# Reshaping a minibinder against a ketosteroid isomerase-like protein

The starting design was a 74-residue minibinder that rested its second and third helices against a ketosteroid isomerase-like protein from Deinococcales. Every structure and effect described here was computed rather than measured.

Target sequence: MNDQEILNFLRRHLESIYTRDWITYQATTAEDLALYEHFVTPHRQDGLAFHRFMIENSWATGGRSHHLSLLEPRVQWLADGQVAVISYTLMLSLASDSGIEHRSVNETRVIENREGEWQVVHVHKSPAGA

Starting binder: MTIVERAEKYVESQGEDSSARIVLLKFNILQANGDEAKLKLSIYSMVENSDDYDFEDFGFDEEFLEALKEILDN

In silico complex, binder last:
């Protein structure tokens, strides 16, 4: 597993959230996930329930075309290449009648190889200014 | 009435509304599990972050935001 391969995994995982693909989301995420999503709730979310809720309810109201950009991604390899800490600014671009709108958030995701299966185990988000 | 009771009463008043904003409030009520301070922080966060794009997908409107503020303020 190299930087490009783990970034491709990350992109597939992120896309599953915004395309409401529960099967792919569940396949790429650890059941013991720890998550801070400060926009929705100030409390740590444990497990898959939060993103299951978001996939089933929040993104049901958005039908706009989207594009995900990972800005300035950095991969830090730990535990002899079994853990990747990835830090980046996620930019979501949305097409609307008035043009293209951009929204961004700073994210850190920790991805662990568990017996040959890569899984996101931790997510932390913080404001990116807009 | 406690913040938990006010929040539960508001949700009940909305009937079987399955809109994303009501479902999110129900989720936060359930997660708080009767803890008033935890629920207060969740509802406060919904009000303070209402202009963020992630909250736009929940369909927050002015009436809902005013209801959340009333739940917070008594």
């Amino acid at each position: 597993m190299n930087d490009q391969e783990i970034l491709n995994f990350l992109r597939r995982h992120l896309e599953s959230i915004y395309t409401r693909d529960w099967i792919t989301y569940q396949a790429t995420t650890a059941e013991d996930l720890a998550l801070y999503e400060h926009f929705v709730t100030p409390h740590r979310q444990d497990g898959l329930a939060f993103h299951r809720f978001m996939i089933e309810n929040s993104w049901a109201t958005g039908g706009r075309s989207h594009h995900l950009s990972l800005l300035e991604p950095r991969v830090q390899w730990l535990a002899d290449g079994q853990v990747a800490v990835i830090s980046y600014t996620l930019m979501l671009s949305l097409a609307s009648d008035s043009g293209i709108e951009h929204r961004s958030v700073n994210e850190t995701r920790v991805i662990e190889n568990r017996e040959g299966e890569w899984q996101v185990v931790h997510v932390h988000k913080s404001p990116a200014g807009a | 009435m406690t913040i938990v009771e006010r929040a539960e009463k508001y949700v009940e008043s909305q009937g079987e509304d399955s809109s994303a904003r009501i479902v999110l409030l129900k989720f936060n009520i359930l997660q708080a599990n009767g803890d008033e301070a935890k629920l207060k922080l969740s509802i406060y966060s919904m009000v303070e972050n209402s202009d963020d794009y992630d909250f736009e997908d929940f369909g927050f409107d002015e009436e809902f935001l005013e209801a959340l503020k009333e739940i917070l303020d008594n």

On binder helix 2, Val23, Leu24 and Phe27 covered a hydrophobic patch around target Val40, Phe50 and Phe53. Helix 3 followed the target loop from His38 to His43, and binder Phe58 reached target Met54. Below, target residues are always labelled as such, and all others belong to the binder. Each mutant was compared with the parent sequence, meaning the best design up to that point.

## 1. Lys38→Asn/Asn49→Ser/Asp57→His

With these swaps, the predicted verdict for binding was impairment. The original residues had made hydrogen bonds involving backbone atoms with target His43, His38 and Thr61, respectively. The mutant could not be placed reliably, so the cause remained unclear.

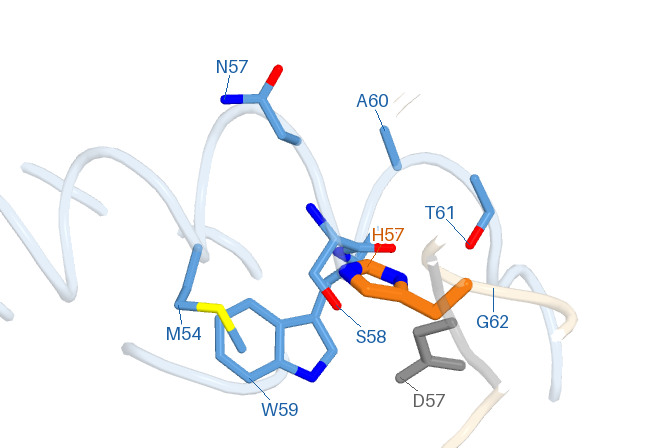
Asp57→His laid onto the parent's pose, with the old side chain gray, the new one orange, and target residues including Trp59 and Thr61 blue. Only one of the repeated predictions is pictured each time, with dashes for its possible hydrogen bonds; the discussion ignores those that don't recur across predictions.

## 2. Asp52→Glu

In the modelled complex, Asp52→Glu bound about as favorably as the parent sequence, which was retained. Glutamate kept the charge but only grazed target Phe39, where aspartate had rested, suggesting that this packing mattered little.

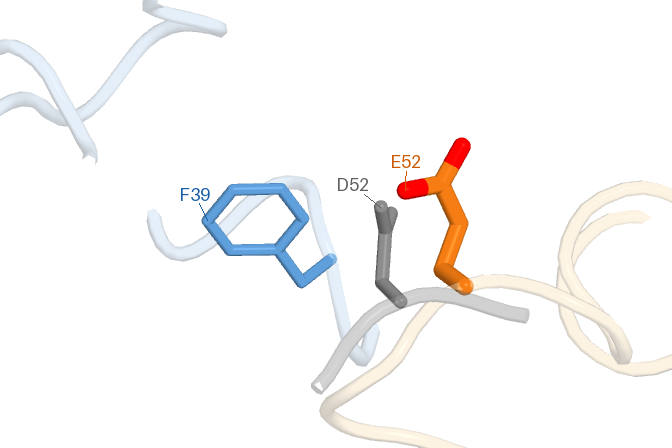
Asp52→Glu beside target Phe39.

## 3. Asn28→Met/Leu41→Asp/Glu56→Tyr

Introducing these swaps raised predicted binding, and all three were carried forward. Met28 settled against target Val40, which asparagine had only brushed. Asp41 kept leucine's contacts with target Pro42 and His43 and added a hydrogen bond to that histidine. Tyr56 replaced a negative charge near target Glu101 with a ring against target Phe39 and Trp59.

The binder also shifted, gaining hydrogen bonds from Ser42 to target Thr41 and from Asn49 to the target Phe39 backbone, while Gln31 lost its bond to target Gln45. Less repulsion and better packing were plausible reasons, but no swap could be credited alone.

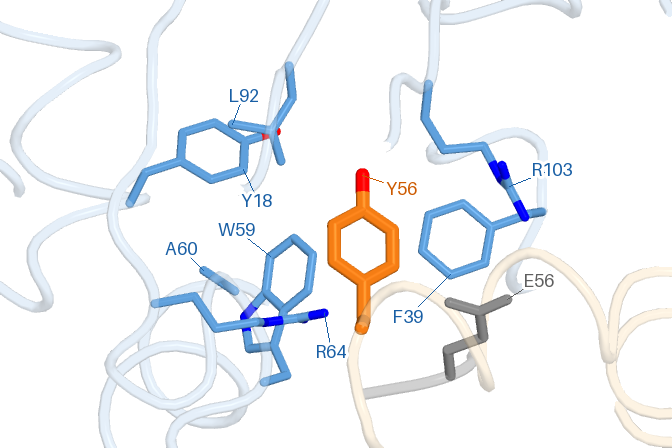
Glu56→Tyr among target residues including Phe39, Trp59 and Arg103.

## 4. Leu24→Thr

The short version for Leu24→Thr was a prediction of worse binding. Leucine had lain against target Phe53, whereas threonine met target Val40 in a shifted pose that lacked the parent's salt bridge between Asp52 and target Arg103. A shorter, more polar side chain probably suited the aromatic patch less well.

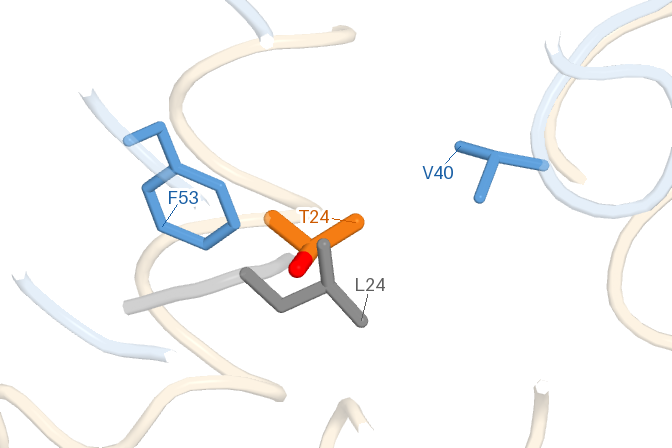
Leu24→Thr with target Val40 and Phe53.

## 5. Ser42→Thr

Computed binding after Ser42→Thr was stronger, and the swap was kept. Threonine preserved serine's hydrogen bond to target Thr41 and also packed against that residue. Its extra methyl group apparently filled space without sacrificing the useful hydroxyl.

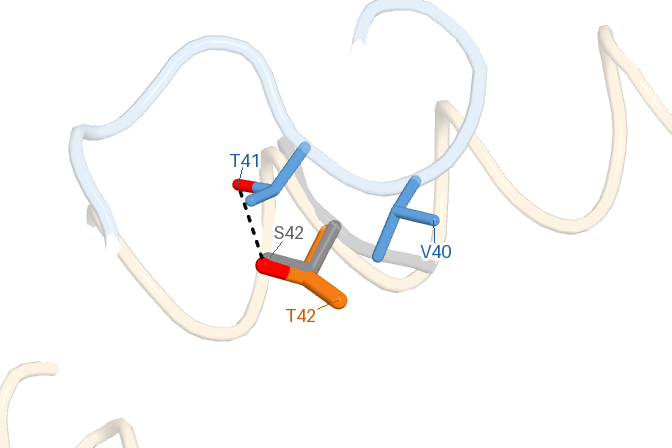
Ser42→Thr beside target Val40 and Thr41.

## 6. Ala20→Leu

When evaluated, Ala20→Leu helped predicted binding, so it joined the parent sequence. Alanine had made no lasting contact, while leucine reached target Asn57 and Ser58. The longer side chain probably extended the interface along helix 2, since even polar residues offer surface to pack against.

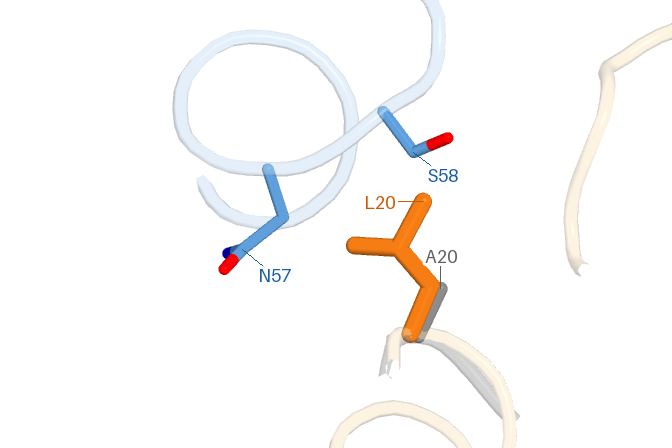
Ala20→Leu with target Asn57 and Ser58.

## 7. Asn49→Trp

For Asn49→Trp, the computed verdict was severe impairment. Asparagine had nestled against target Phe39 and hydrogen-bonded to its backbone. A bulky indole may not have fitted so close to the loop, but no dependable pose emerged to check that idea.

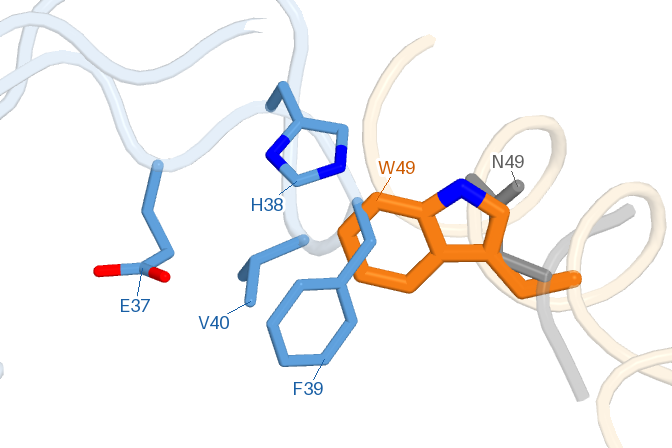
Asn49→Trp laid onto the parent's pose, near target Glu37 through Val40.

## 8. Phe55→Ala

The Phe55→Ala mutant was modelled to bind far less favorably than the parent sequence. The phenyl ring had sat among target Leu92, Leu94, Glu101, His102 and Arg103. Alanine merely skimmed target Phe39, the binder moved, and the Asp52 salt bridge disappeared. This suggested that the ring anchored helix 3 to the target's strands.

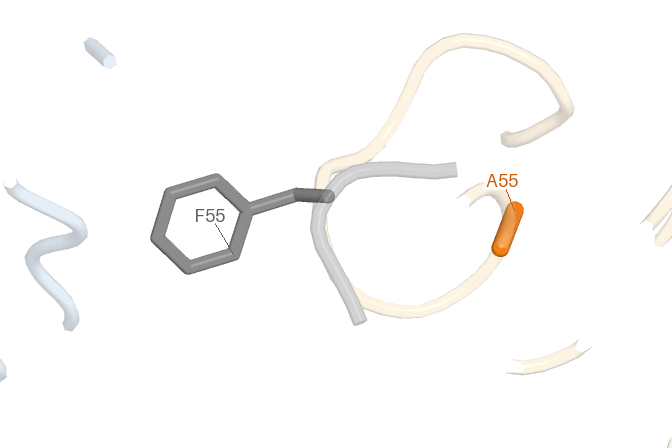
Phe55→Ala, with the parent binder laid onto the new pose and no target residue near enough to draw.

## 9. Phe55→Gln

Introducing Phe55→Gln sharply lowered predicted binding. Glutamine touched and hydrogen-bonded to target Arg103 but gave up the ring's other contacts, including both target leucines. A polar bond seemed a poor substitute for that broad packing.

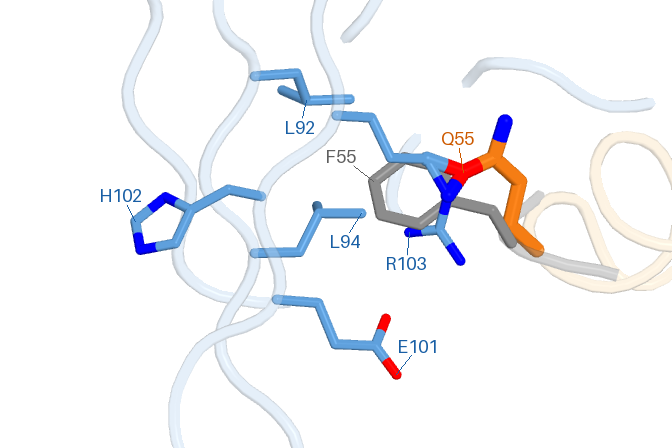
Phe55→Gln with target Leu92, Leu94 and Glu101 through Arg103.

## 10. Phe27→His/Asp51→Glu/Phe55→Gln

In short, this combination was expected to bind much worse. His27 retained contact with target Ala49 but lost target Phe50 and Phe53. Glu51 lost a marginal contact with target Arg103, the only residue Gln55 still leaned on. Because Gln55 had been very costly alone, the effect of the other swaps could not be separated.

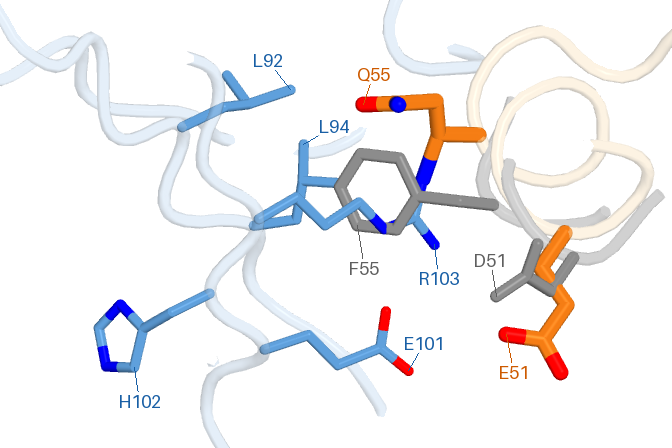
Phe55→Gln and Asp51→Glu with target residues including Leu92, Leu94 and Arg103.

## 11. Met28→Val

Predicted binding after Met28→Val was about the same, and methionine stayed. It had touched target Val40 and Phe50, whereas valine found no consistent partner. Those contacts apparently contributed little, a reminder that touching the target does not make a residue essential.

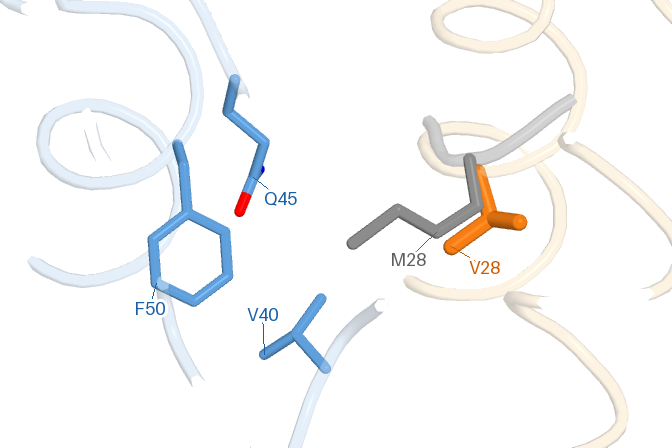
Met28→Val with target Val40, Gln45 and Phe50.

## 12. Phe55→Trp

On evaluation, Phe55→Trp hurt modelled binding. Tryptophan stayed against target Arg103 and reached target Tyr18, Phe39, Ser104 and Val105, but left target Leu92 and Leu94. Asn49 lost its hold on target Phe39, and the Asp52 salt bridge broke. The penalty was smaller than for alanine or glutamine, suggesting that an aromatic ring helped but its shape mattered too.

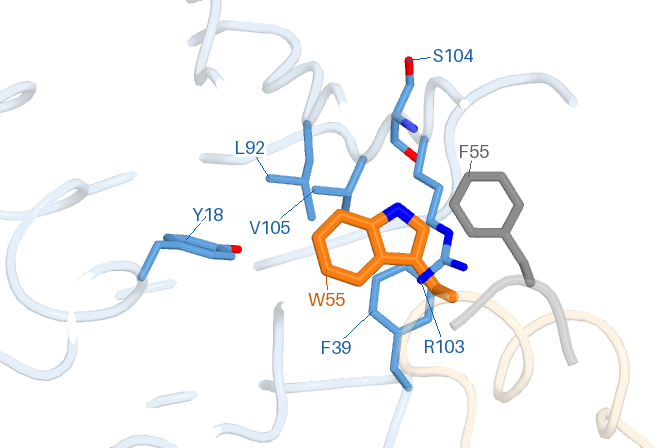
Phe55→Trp, with the parent binder laid onto the new pose, near target Tyr18, Phe39, Leu92 and Arg103.

## 13. Asn49→His/Phe55→Arg/Tyr56→Phe

The predicted verdict on this trio was heavy impairment. His49 still touched target Phe39 but lacked the backbone hydrogen bond, while Phe56 kept tyrosine's partners and added target Arg103. Arg55 lost most of the strand contacts and put a positive charge beside that same arginine. It was the likeliest culprit, though it was not tested alone.

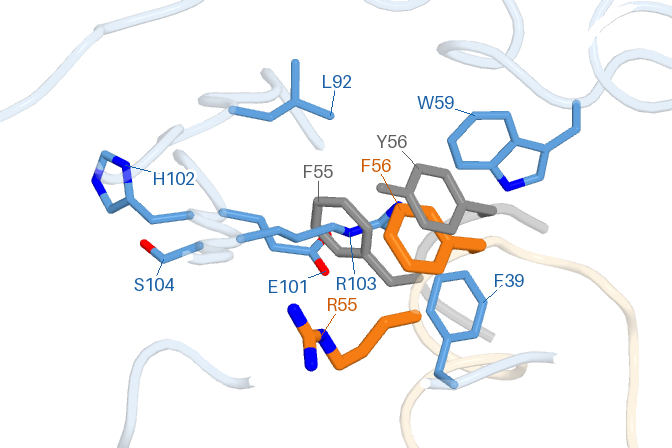
Phe55→Arg and Tyr56→Phe near target Phe39, Trp59, Leu92 and Arg103.

## 14. Tyr53→Phe/Tyr56→Lys/Phe58→Val

In the computed complex, this mutant bound far less favorably than the parent sequence. Lys56 traded target Phe39 and Trp59 for target Arg103 and a salt bridge with target Glu101, and Val58 fell short of target Met54. In the shifted pose, Phe53 moved from target Phe39 to the strands, while Phe55 lost both target leucines. The new charge pair apparently could not offset the disrupted aromatic packing.

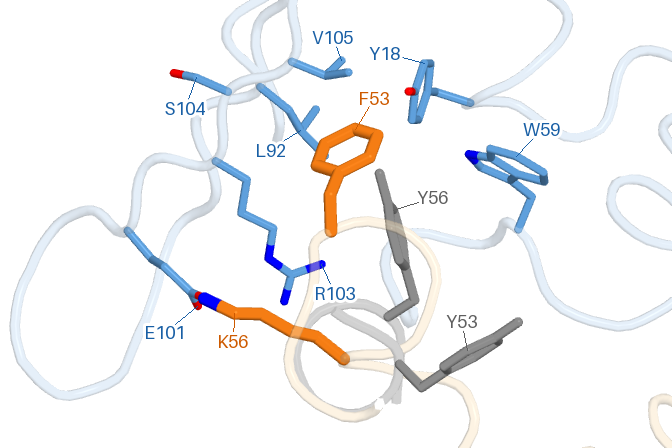
Tyr56→Lys and Tyr53→Phe near target Trp59, Leu92, Glu101 and Arg103.

## 15. Met28→Gln/Phe58→His

Introducing this pair greatly lowered expected binding. Gln28 made only glancing contacts around target Val40 and Phe50, and His58 left target Met54 and Ser58 for target Phe39. Leu20 and Leu24 also lost contacts. The tolerance of valine at position 28 hinted that losing Phe58 mattered more, although a polar glutamine could have carried its own cost.

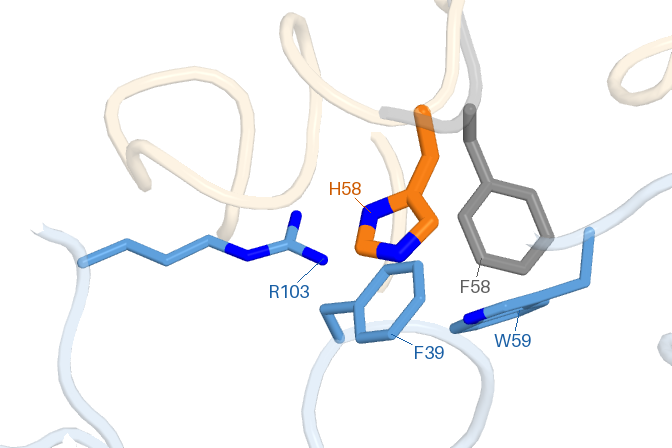
Phe58→His, with the parent binder laid onto the new pose, near target Phe39, Trp59 and Arg103.

## 16. Ser45→Gln/Asp51→His/Asp57→Thr

The forecast for these swaps was much worse binding. Gln45 engaged the target loop more fully than serine had, hydrogen-bonding to the target His38 backbone, while positions 51 and 57 remained peripheral. However, the binder shifted, Phe55 lost target Leu92, and Asp54 replaced Asp52 as the salt-bridge partner of target Arg103. A local gain may have disturbed the wider fit.

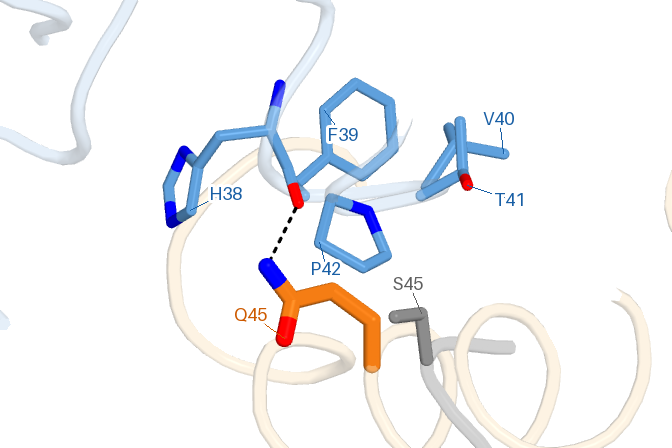
Ser45→Gln along target His38 through Pro42.

## 17. Leu24→Tyr

Computed binding after Leu24→Tyr was far weaker. Leucine had rested on target Phe53, but the mutant yielded no trustworthy arrangement to inspect. Together with the threonine result, this suggested a preference for a medium-sized nonpolar side chain.

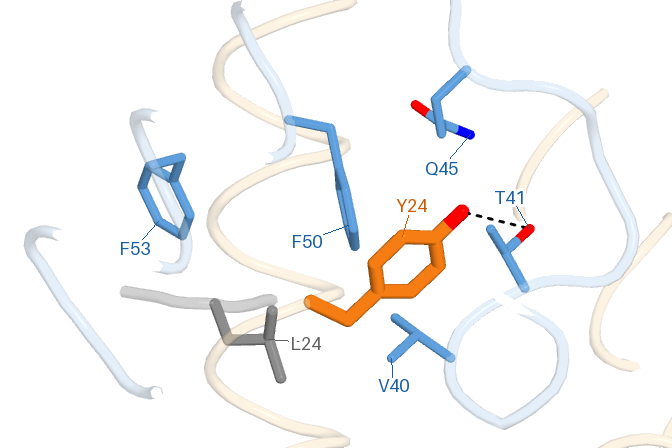
Leu24→Tyr with target residues including Val40, Phe50 and Phe53.

## 18. Val23→Ser/Ser45→Thr

Evaluated together, these swaps helped predicted binding, and both were kept. Ser23 touched target Phe53 as valine had, while Thr45 turned serine's faint contacts into packing against target Phe39, Val40 and Thr41. Tyr53 gained target Val40 and took over from Asn49 in hydrogen-bonding to the target Phe39 backbone. The contacts pointed toward Thr45, but neither swap was isolated.

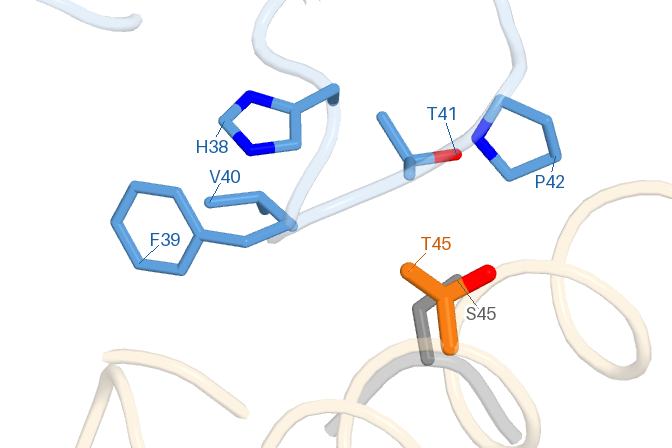
Ser45→Thr along target His38 through Pro42.

## 19. Leu20→Ala/Asp41→Leu/Thr45→Ser

With these three starting residues restored, the predicted verdict was severe impairment. Ala20 scarcely reached target Asn57, Leu41 lost target His43, and Ser45 loosened against the loop. The bond to the target Phe39 backbone passed from Tyr53 back to Asn49. The result agreed with the earlier benefit of Leu20, without revealing each swap's share.

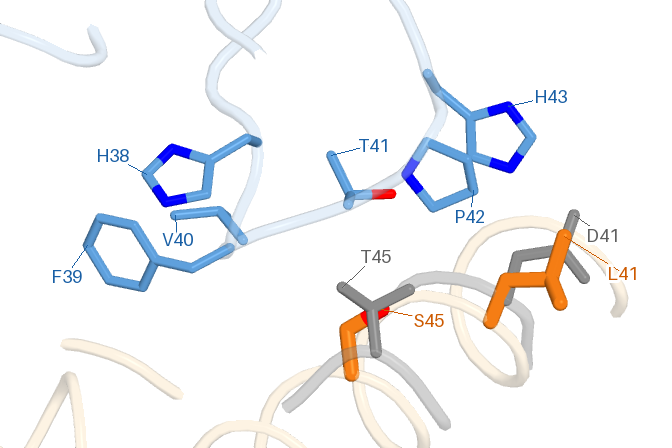
Thr45→Ser and Asp41→Leu along target His38 through His43.

## The best design and what the target wants

The best design was mutant 18, with far better predicted binding than the start and a confidently modelled interface. It carried Ala20→Leu/Val23→Ser/Asn28→Met/Leu41→Asp/Ser42→Thr/Ser45→Thr/Glu56→Tyr.

Final binder: MTIVERAEKYVESQGEDSSLRISLLKFMILQANGDEAKLKDTIYTMVENSDDYDFYDFGFDEEFLEALKEILDN

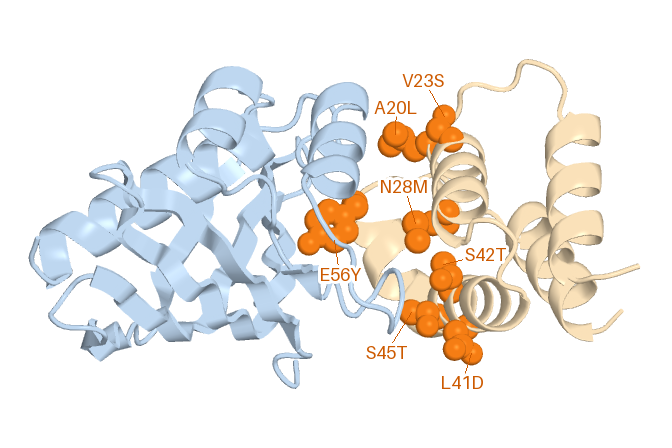
The whole final complex, with the target pale blue, the binder pale orange and side chains that differ from the start as orange spheres.

The predictions favored a binder that engaged three neighboring surfaces. At the target's strands, around Leu92, Leu94 and Arg103, binder Phe55 outperformed every replacement tried. Nearby, Asp52 paired with target Arg103, and the rings of Tyr56 and Phe58 together covered target Phe39, Met54 and Trp59.

Along the target's His38 to His43 loop, the predictions favored compact polar side chains: threonine at binder position 42 and, on less direct evidence, Asp41, Thr45 and Asn49. Against the target helix bearing Phe53 and Asn57, they favored hydrophobic binder residues, with Leu20 and Leu24 individually supported and Phe27 alongside them. Position 28 accepted either methionine or valine.

The computed results argued against bulky rings at positions 24 and 49, a small polar residue at 24, and smaller, polar, charged or larger substitutes for Phe55. They also discouraged adding a hydrogen bond or salt bridge at the expense of established aromatic packing.